Designing a minibinder against a DUF3859 protein

The target is a DUF3859 domain-containing protein from Bacteroidia: MPKNKPKIELYSYGIYSKWNNTSKELPKLKEITTKIPIEPEVEFGYVLKIKGAKGQLLDYEIHHPPFKDEDGSIMPPFEGQVLIHSNDWDFFLGDTVWEPYNDKAGEWILITKLQNKEIARKKFILYIP

The starting binder has 63 residues: MSDEADILLRDREGESYIITDEELKGYDVSDLSGYYVHLIRNGMVRRMNKEQLREYIEALRAQ

In silico complex, binder last:
């Protein structure tokens, strides 16, 4: 009988404050939306609250339009794993955009998995205002 | 446990390597051109393009 099943909440989503790479704080929500204007340094994504999963690996994925990296290759999905450090854990998954902007317009799909099961999914539409 | 970030380097073959902020200070951005670079900090993850990576390394060196 699964007794310690993790509890997952999609706590917030949308546009967040610009990420400060020297800060240990999560970015702050500025606007609840799935429609993201492509502007310099826009930050978007979601925050999950995850309870009861300390010591487990969280898989994250961001699928995006096939824009190119600086070497001219198609940028792969942003994906990886992270260890959950607490039984009451906040996790931000998000991204930003950079020049050129036009090849980043379209559907961006954020996915988070725990124990090989999808626990969150959100689609954002990035558009050129 | 340190609040320092881990740096994930992913090569074009999909292999990943973890280094520390202290190790990262010793690289030029050109040394890392064969990698996609992710910043991992407890409750958040972040990919960095070359300009963002350069800014991060400069910030680390200024500390």
């Amino acid at each position: 009988m699964p007794k310690n099943k993790p509890k997952i909440e999609l706590y917030s989503y949308g546009i967040y404050s610009k990420w400060n790479n020297t800060s240990k704080e999560l970015p702050k929500l500025k606007e609840i939306t799935t429609k993201i204007p492509i502007e310099p340094e826009v930050e978007f994504g979601y925050v999950l609250k995850i309870k009861g999963a300390k010591g487990q690996l969280l898989d994250y994925e961001i699928h995006h339009p096939p824009f190119k990296d600086e070497d001219g290759s198609i940028m792969p999905p942003f994906e990886g794993q992270v260890l959950i450090h607490s039984n009451d854990w906040d996790f931000f998954l998000g991204d930003t955009v950079w020049e050129p902007y036009n090849d980043k317009a379209g559907e961006w799909i954020l996915i988070t998995k725990l124990q090989n099961k999808e626990i969150a999914r959100k689609k954002f539409i990035l558009y050129i205002p | 446990m340190s609040d320092e970030a881990d740096i994930l380097l992913r090569d074009r073959e999909g292999e990943s390597y973890i280094i520390t902020d202290e190790e990262l200070k010793g690289y030029d951005v050109s040394d890392l051109s064969g990698y996609y670079v992710h910043l991992i900090r407890n409750g958040m993850v972040r990919r960095m393009n070359k300009e963002q990576l350069r800014e991060y390394i400069e910030a680390l060196r200024a500390q």

The site spans several target strands, bearing the aromatic Y60, F78, F91 and F92 and the acidic D95. Nearby target loops add W19, E43 and an acidic run from D69 to D71. The binder meets this surface mainly with its third and fourth strands.

All structures and binding changes here are computed, with nothing measured in the lab. Each step makes one or more swaps in the reference, the best binder so far.

1. Does predicted binding rise after R46→K? Result: No, it falls. On the fourth strand, arginine rests against target W19 and forms a salt bridge with target E43. Lysine keeps both and adds a hydrogen bond to target T96, so the contacts alone don't explain the drop. Arginine's flat guanidinium group may fit better beside the tryptophan.

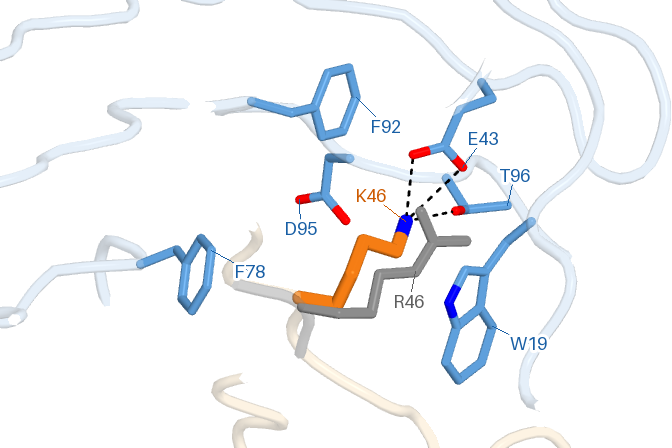
R46→K near target W19, E43 and T96, with the old side chain gray, the new one orange and target residues blue. These views use one predicted model apiece and draw its polar contacts as dashes; the text follows the consensus of the predictions, so the two can differ.

2. Is predicted binding impaired by M44→R? Result: Yes, it is impaired. This fourth-strand methionine touches target W19. Arginine also reaches target S23, E25 and L26, but binder R41 loses its hold on target S23 and K24. The two arginines may compete for one loop.

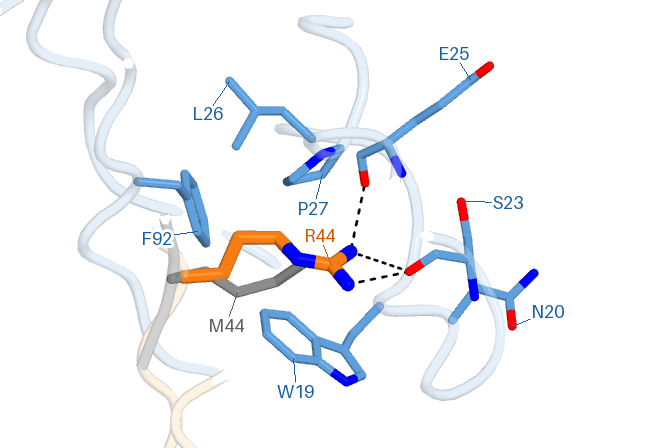
M44→R beside target W19, S23, E25 and L26.

3. True or false: is E4→D/D21→E/R46→H predicted to bind less tightly than the reference? Result: True, far less tightly. Binder positions 4 and 21 make no lasting contact before or after. Histidine, shorter and mostly neutral, stays against target W19 but trades the E43 salt bridge for a hydrogen bond, a plausible source of the loss.

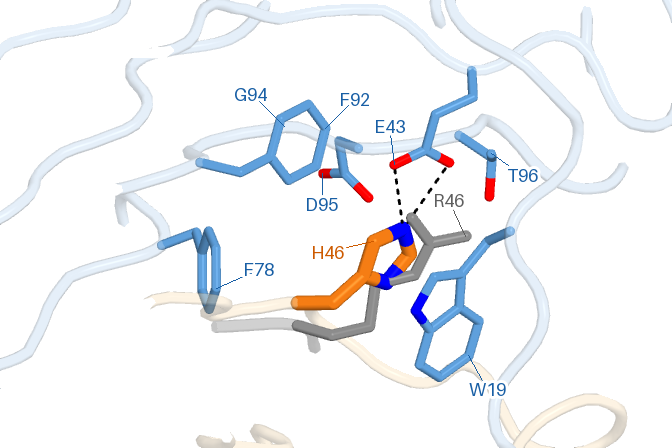
R46→H with target W19 and E43.

4. Is V45→S/R46→W/R47→K a worse predicted binder than the reference? Result: Yes, far worse. In the reference, V45 nestles among target Y60, F78 and F91, while the arginines pair with target E43 and D95. The variant cannot be placed reliably, perhaps because the fourth strand gives up both a hydrophobic anchor and a charge.

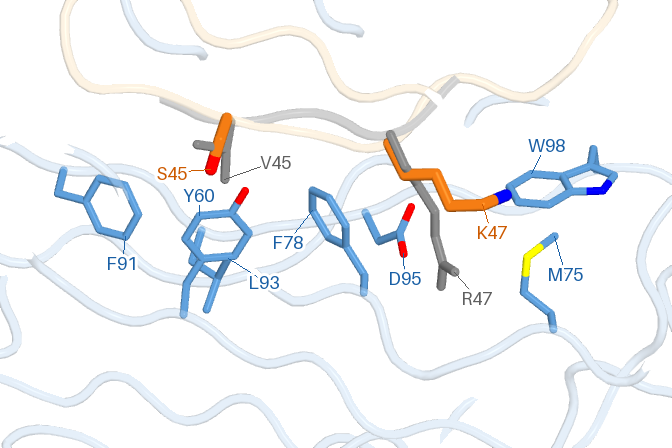
V45→S and R47→K laid onto the reference pose, near target Y60, F78, F91 and D95.

5. Does modelled binding rise after R46→F? Result: No, it falls sharply. Phenylalanine could in principle lie against target W19, but it cannot replace arginine's salt bridge to target E43. No dependable pose emerges, suggesting that a flat side chain alone is not enough.

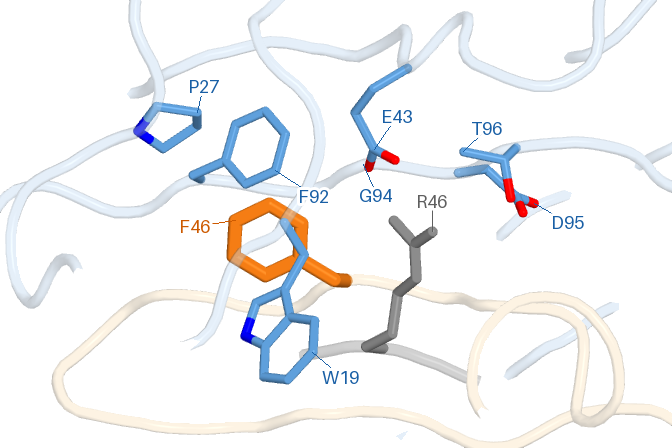
R46→F beside target W19, E43 and F92.

6. Is computed binding impaired by Y36→Q/G43→W/R47→L? Result: Yes, severely. The swaps remove a third-strand ring lying on target D69, M75 and P76, enlarge a loop glycine whose backbone bonds to target F92, and delete the charge facing target D95. The new pose is uncertain, and any of these could contribute.

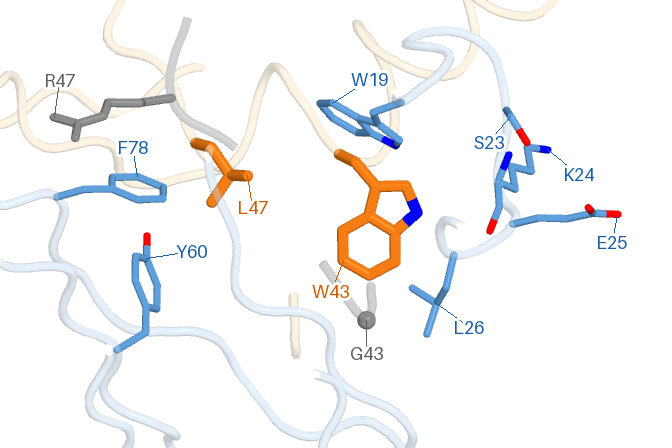
G43→W and R47→L laid onto the reference pose, with target W19, L26, Y60 and F78.

7. True or false: is L39→F/G43→S/R46→L expected to bind less tightly than the reference? Result: True, by a wide margin. On the third strand, position 39 loses touch with target W19. Serine keeps the backbone bond to target F92 and adds contact with target W89. Leucine at 46 still meets target W19 but cannot pair with E43, a likely cost given the earlier swaps there.

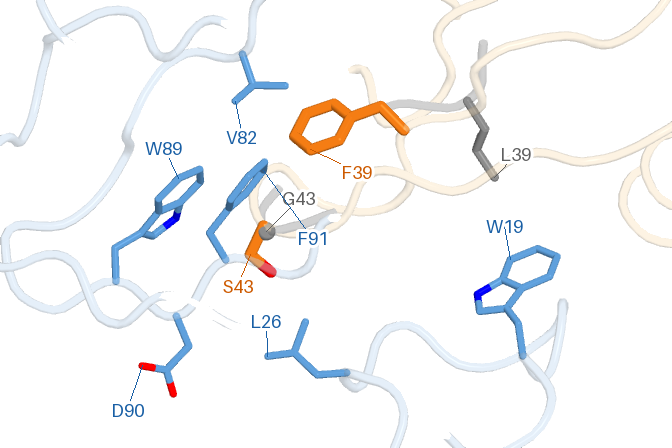
L39→F and G43→S with target W19, W89 and F91.

8. Is G43→N/M44→N/A59→S predicted to bind worse than the reference? Result: Yes, it is worse. Binder N43 gains contacts with target W89 and D90, while its neighbor N42 loses a hydrogen bond to that tryptophan. The small, polar N44 gives up methionine's packing against target W19, which may matter. Position 59, on the second helix, stays peripheral.

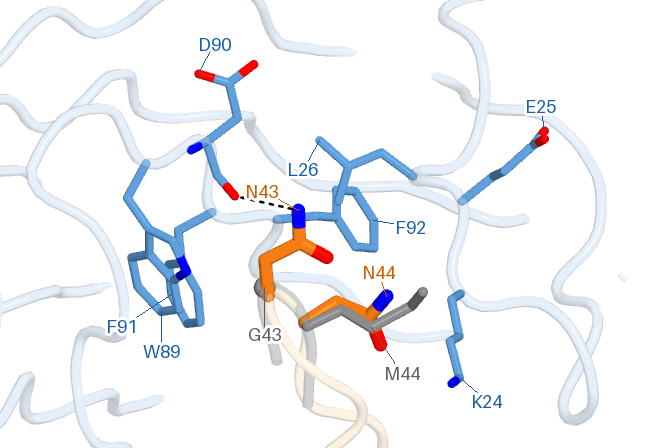
G43→N and M44→N near target L26, W89, D90 and F92.

9. Does predicted binding rise after L8→M/H38→Q/M44→Y? Result: Yes, it rises, and this variant becomes the reference. Where methionine simply touched target W19, Y44 hydrogen-bonds to it and to the target S23 backbone, and leans on target F92. On the third strand, Q38 stays against target F78 and adds hydrogen bonds to target Y60 and E79. M8 only grazes the target, so 38 and 44 are the likelier contributors, though neither is tested alone.

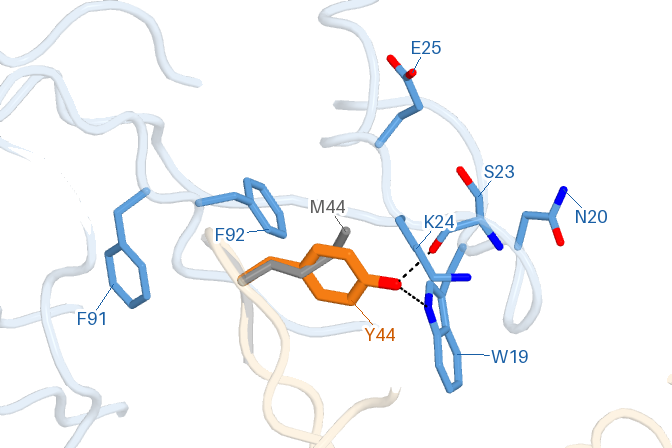
M44→Y with target W19, S23 and F92.

10. Is modelled binding impaired by L39→F? Result: Not at all; it is enhanced, and the swap is kept. Both side chains touch target W19, but a ring may fit the tryptophan better. Binder Y44 also resettles, losing its bond to target S23 while reaching target L26 and P27 and hydrogen-bonding to target E43. The loss in step 7 therefore probably reflects the accompanying swaps or the different background.

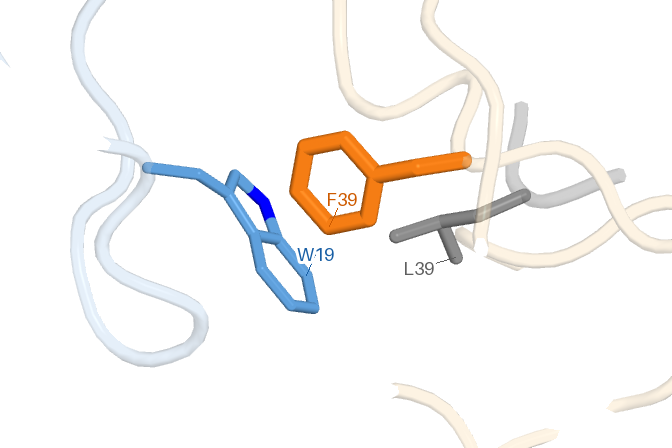
L39→F beside target W19.

11. True or false: is E4→M/K50→I/A59→F predicted to bind less tightly than the reference? Result: True, less tightly. F59 gains packing against target N21 and T22, and M4 makes no stable contact. On the second helix, I50 forfeits lysine's salt bridge to target E70, while binder Y44 loses its bond to target E43. These polar losses may outweigh the added packing.

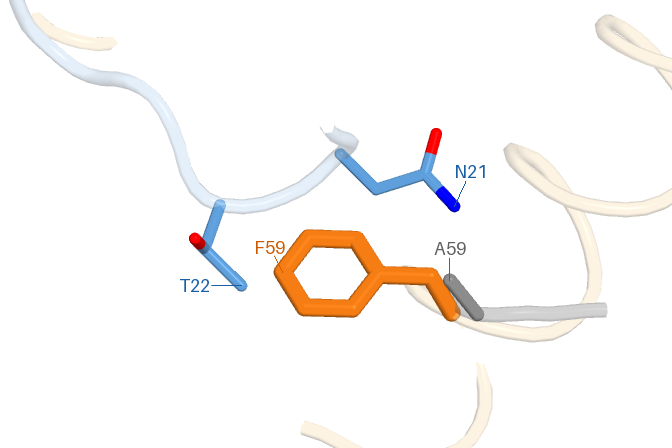
A59→F beside target N21 and T22.

12. Is Y44→F/K50→I/Y56→G a worse predicted binder than the reference? Result: Yes, much worse. The swaps remove the hydroxyl that bonds to target E43, the charge facing target E70, and a helix ring resting on target W19 and N21. Glycine may also loosen that helix. Without a trustworthy pose, the cause stays open.

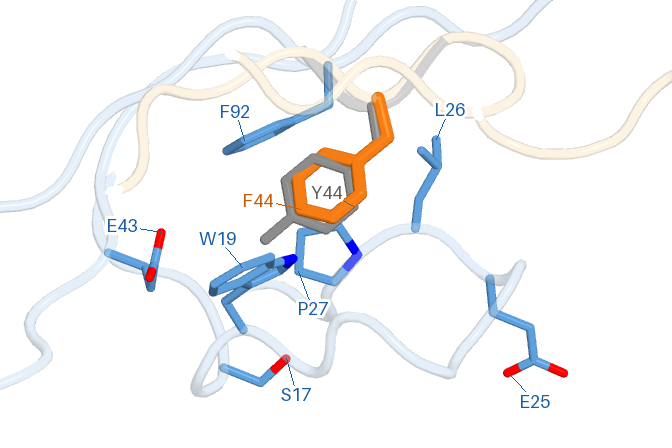
Y44→F among target W19, L26, P27, E43 and F92.

13. Does computed binding rise after Y36→W/R46→W/N49→I? Result: No, it falls steeply. In the reference, Y36 hydrogen-bonds to target D69, R46 pairs with target E43, and loop residue N49 touches target W98. The variant has no clear placement, but the drop matches every other replacement of R46.

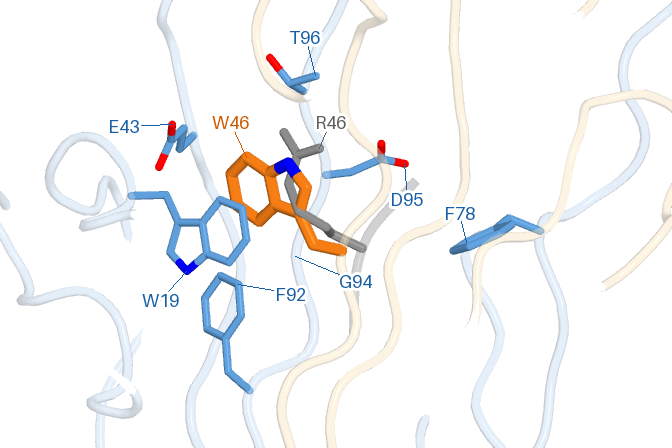
R46→W near target W19, E43 and F92.

14. Is predicted binding impaired by R10→S/Q38→H/E55→R? Result: No, it is enhanced, and all three swaps carry forward. The restored H38 keeps glutamine's hydrogen bond to target Y60 and its packing with Y60 and F78, but drops the bond to target E79. First-strand S10 largely lets go of E79 too, and helix position 55 still only skims target N21. Binder R12 gains a bond to target S73 while Y36 loses one to target D69. These mixed changes don't clearly explain the gain.

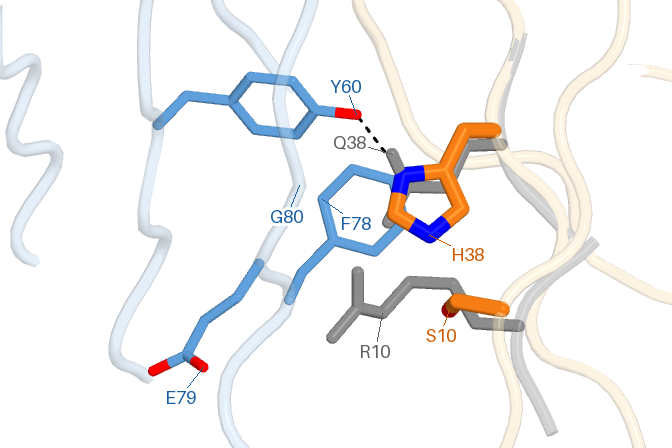
Q38→H and R10→S with target Y60, F78 and E79.

15. True or false: is H38→Y/I40→M/Q52→V expected to bind less tightly than the reference? Result: True, far less tightly. Beforehand, H38 sits against target Y60 and F78, loop residue I40 against target V82, and helix residue Q52 against target W19. Tyrosine may be too large at 38, but the pose is unresolved and the swaps cannot be separated.

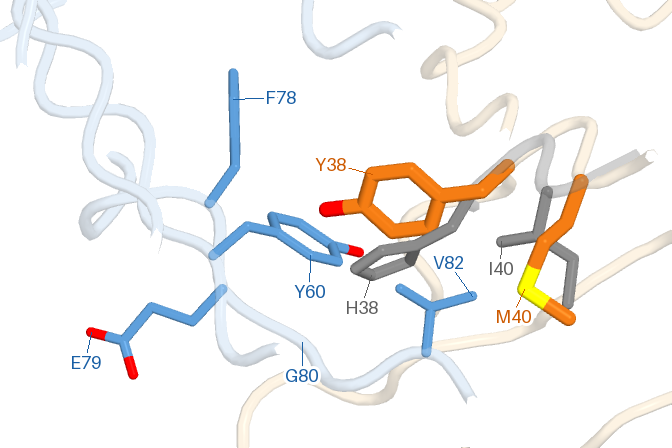
H38→Y and I40→M near target Y60, F78 and V82.

16. Is R47→Q predicted to bind worse than the reference? Result: Yes, it is worse. Glutamine preserves this fourth-strand position's packing with target F78, D95 and W98, but offers D95 a neutral hydrogen bond in place of a salt bridge. Binder R12 also loses its bond to target S73. This single swap suggests that the positive charge matters.

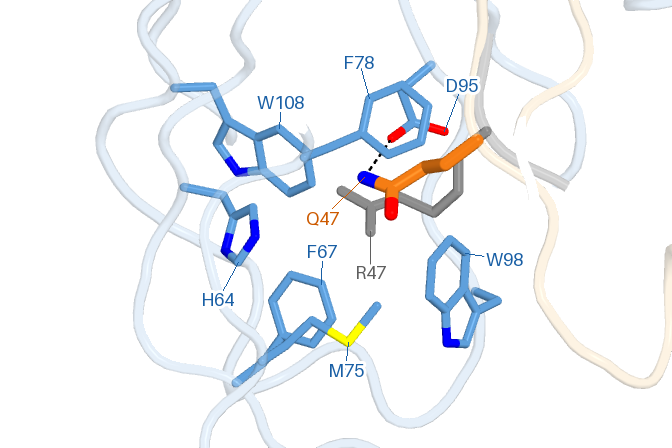
R47→Q with target F78, D95 and W98.

17. Does modelled binding rise after H38→Q/F39→I/Y44→M? Result: No, it falls a long way. Q38 regains its bond to target E79, and I39 still touches target W19. M44, however, keeps only target F92, abandoning W19, S23, L26, P27 and E43. Since Q38 served in earlier references, the two lost aromatic rings are the likelier cause.

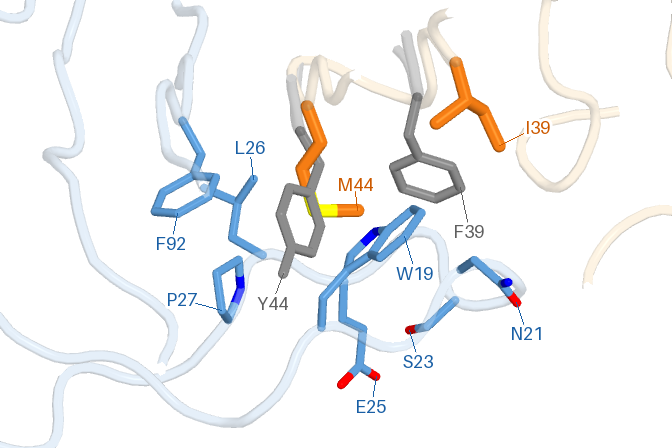
Y44→M and F39→I near target W19, L26, P27 and F92.

18. Is computed binding impaired by Y36→H/Y44→E/R47→E? Result: Yes, heavily. Histidine shrinks the ring lying on target M75 and P76, while glutamates replace the partners of target E43 and D95. No reliable arrangement emerges, but repulsion between acidic side chains is a reasonable guess.

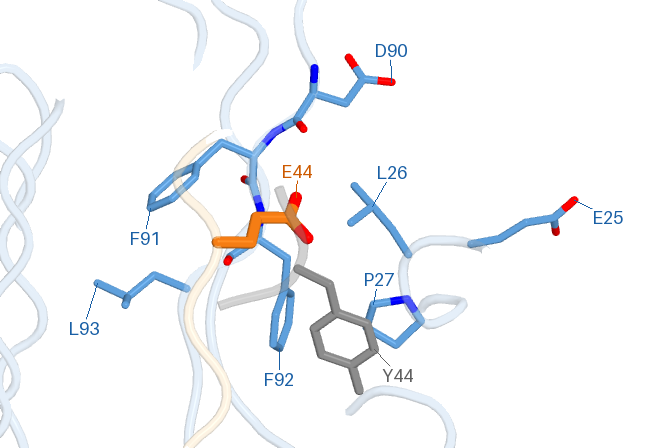
Y44→E laid onto the reference pose, near target E25, L26, P27 and F92.

19. True or false: is Y44→W/V45→I/R47→M predicted to bind less tightly than the reference? Result: True, much less tightly. I45 reproduces valine's contacts. W44 retains broad packing but lacks the hydrogen bond to target E43, and M47 loses both the salt bridge to target D95 and contact with target W98. Hydrophobic bulk seems a poor substitute for those polar links.

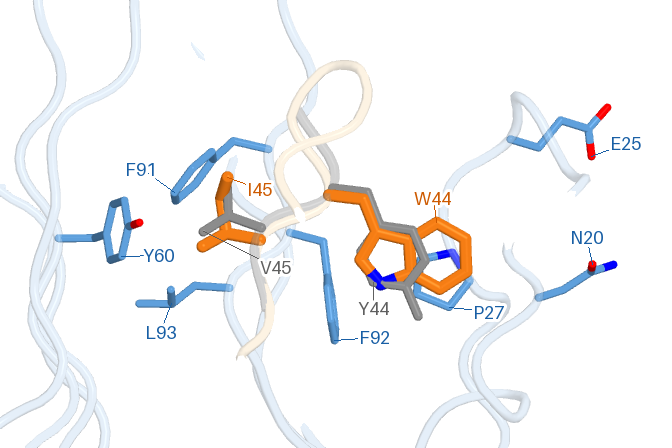
Y44→W and V45→I with target P27, Y60, F91 and F92.

The best design comes from step 14 and is predicted to bind far better than the start. It carries L8→M/R10→S/L39→F/M44→Y/E55→R, with position 38 back at histidine: MSDEADIMLSDREGESYIITDEELKGYDVSDLSGYYVHFIRNGYVRRMNKEQLRRYIEALRAQ

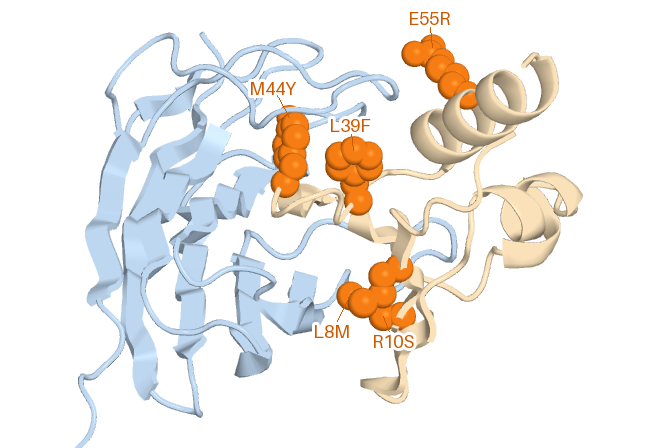
The final complex, with the target pale blue, the binder pale orange and side chains that differ from the start as orange spheres.

What does this target want? The predictions favor a fourth strand that combines backbone pairing, packing and charge. Binder G43 and V45 bond to the target backbone at F92 and G94, with the compact valine tucked against target Y60, F91 and L93. Tyrosine at 44 supplies a ring for target W19, L26, P27 and F92, plus a hydrogen bond to target E43. Arginines at 46 and 47 pair with target E43 and D95, and single swaps support both.

On the third strand, the predictions favor phenylalanine over leucine at 39, against target W19, and accept histidine or glutamine at 38, beside target Y60 and F78. Around the edge, binder Y36 covers target M75 and P76, Y56 covers target W19 and N21, and R12 pairs with target D69 and D71.

The predictions argue against replacing R46, even with lysine, neutralizing R47, or putting arginine at 44. Other replacements for Y44, larger residues at 43 and acids facing the target's acids also look unfavorable, though that evidence comes only from combined swaps.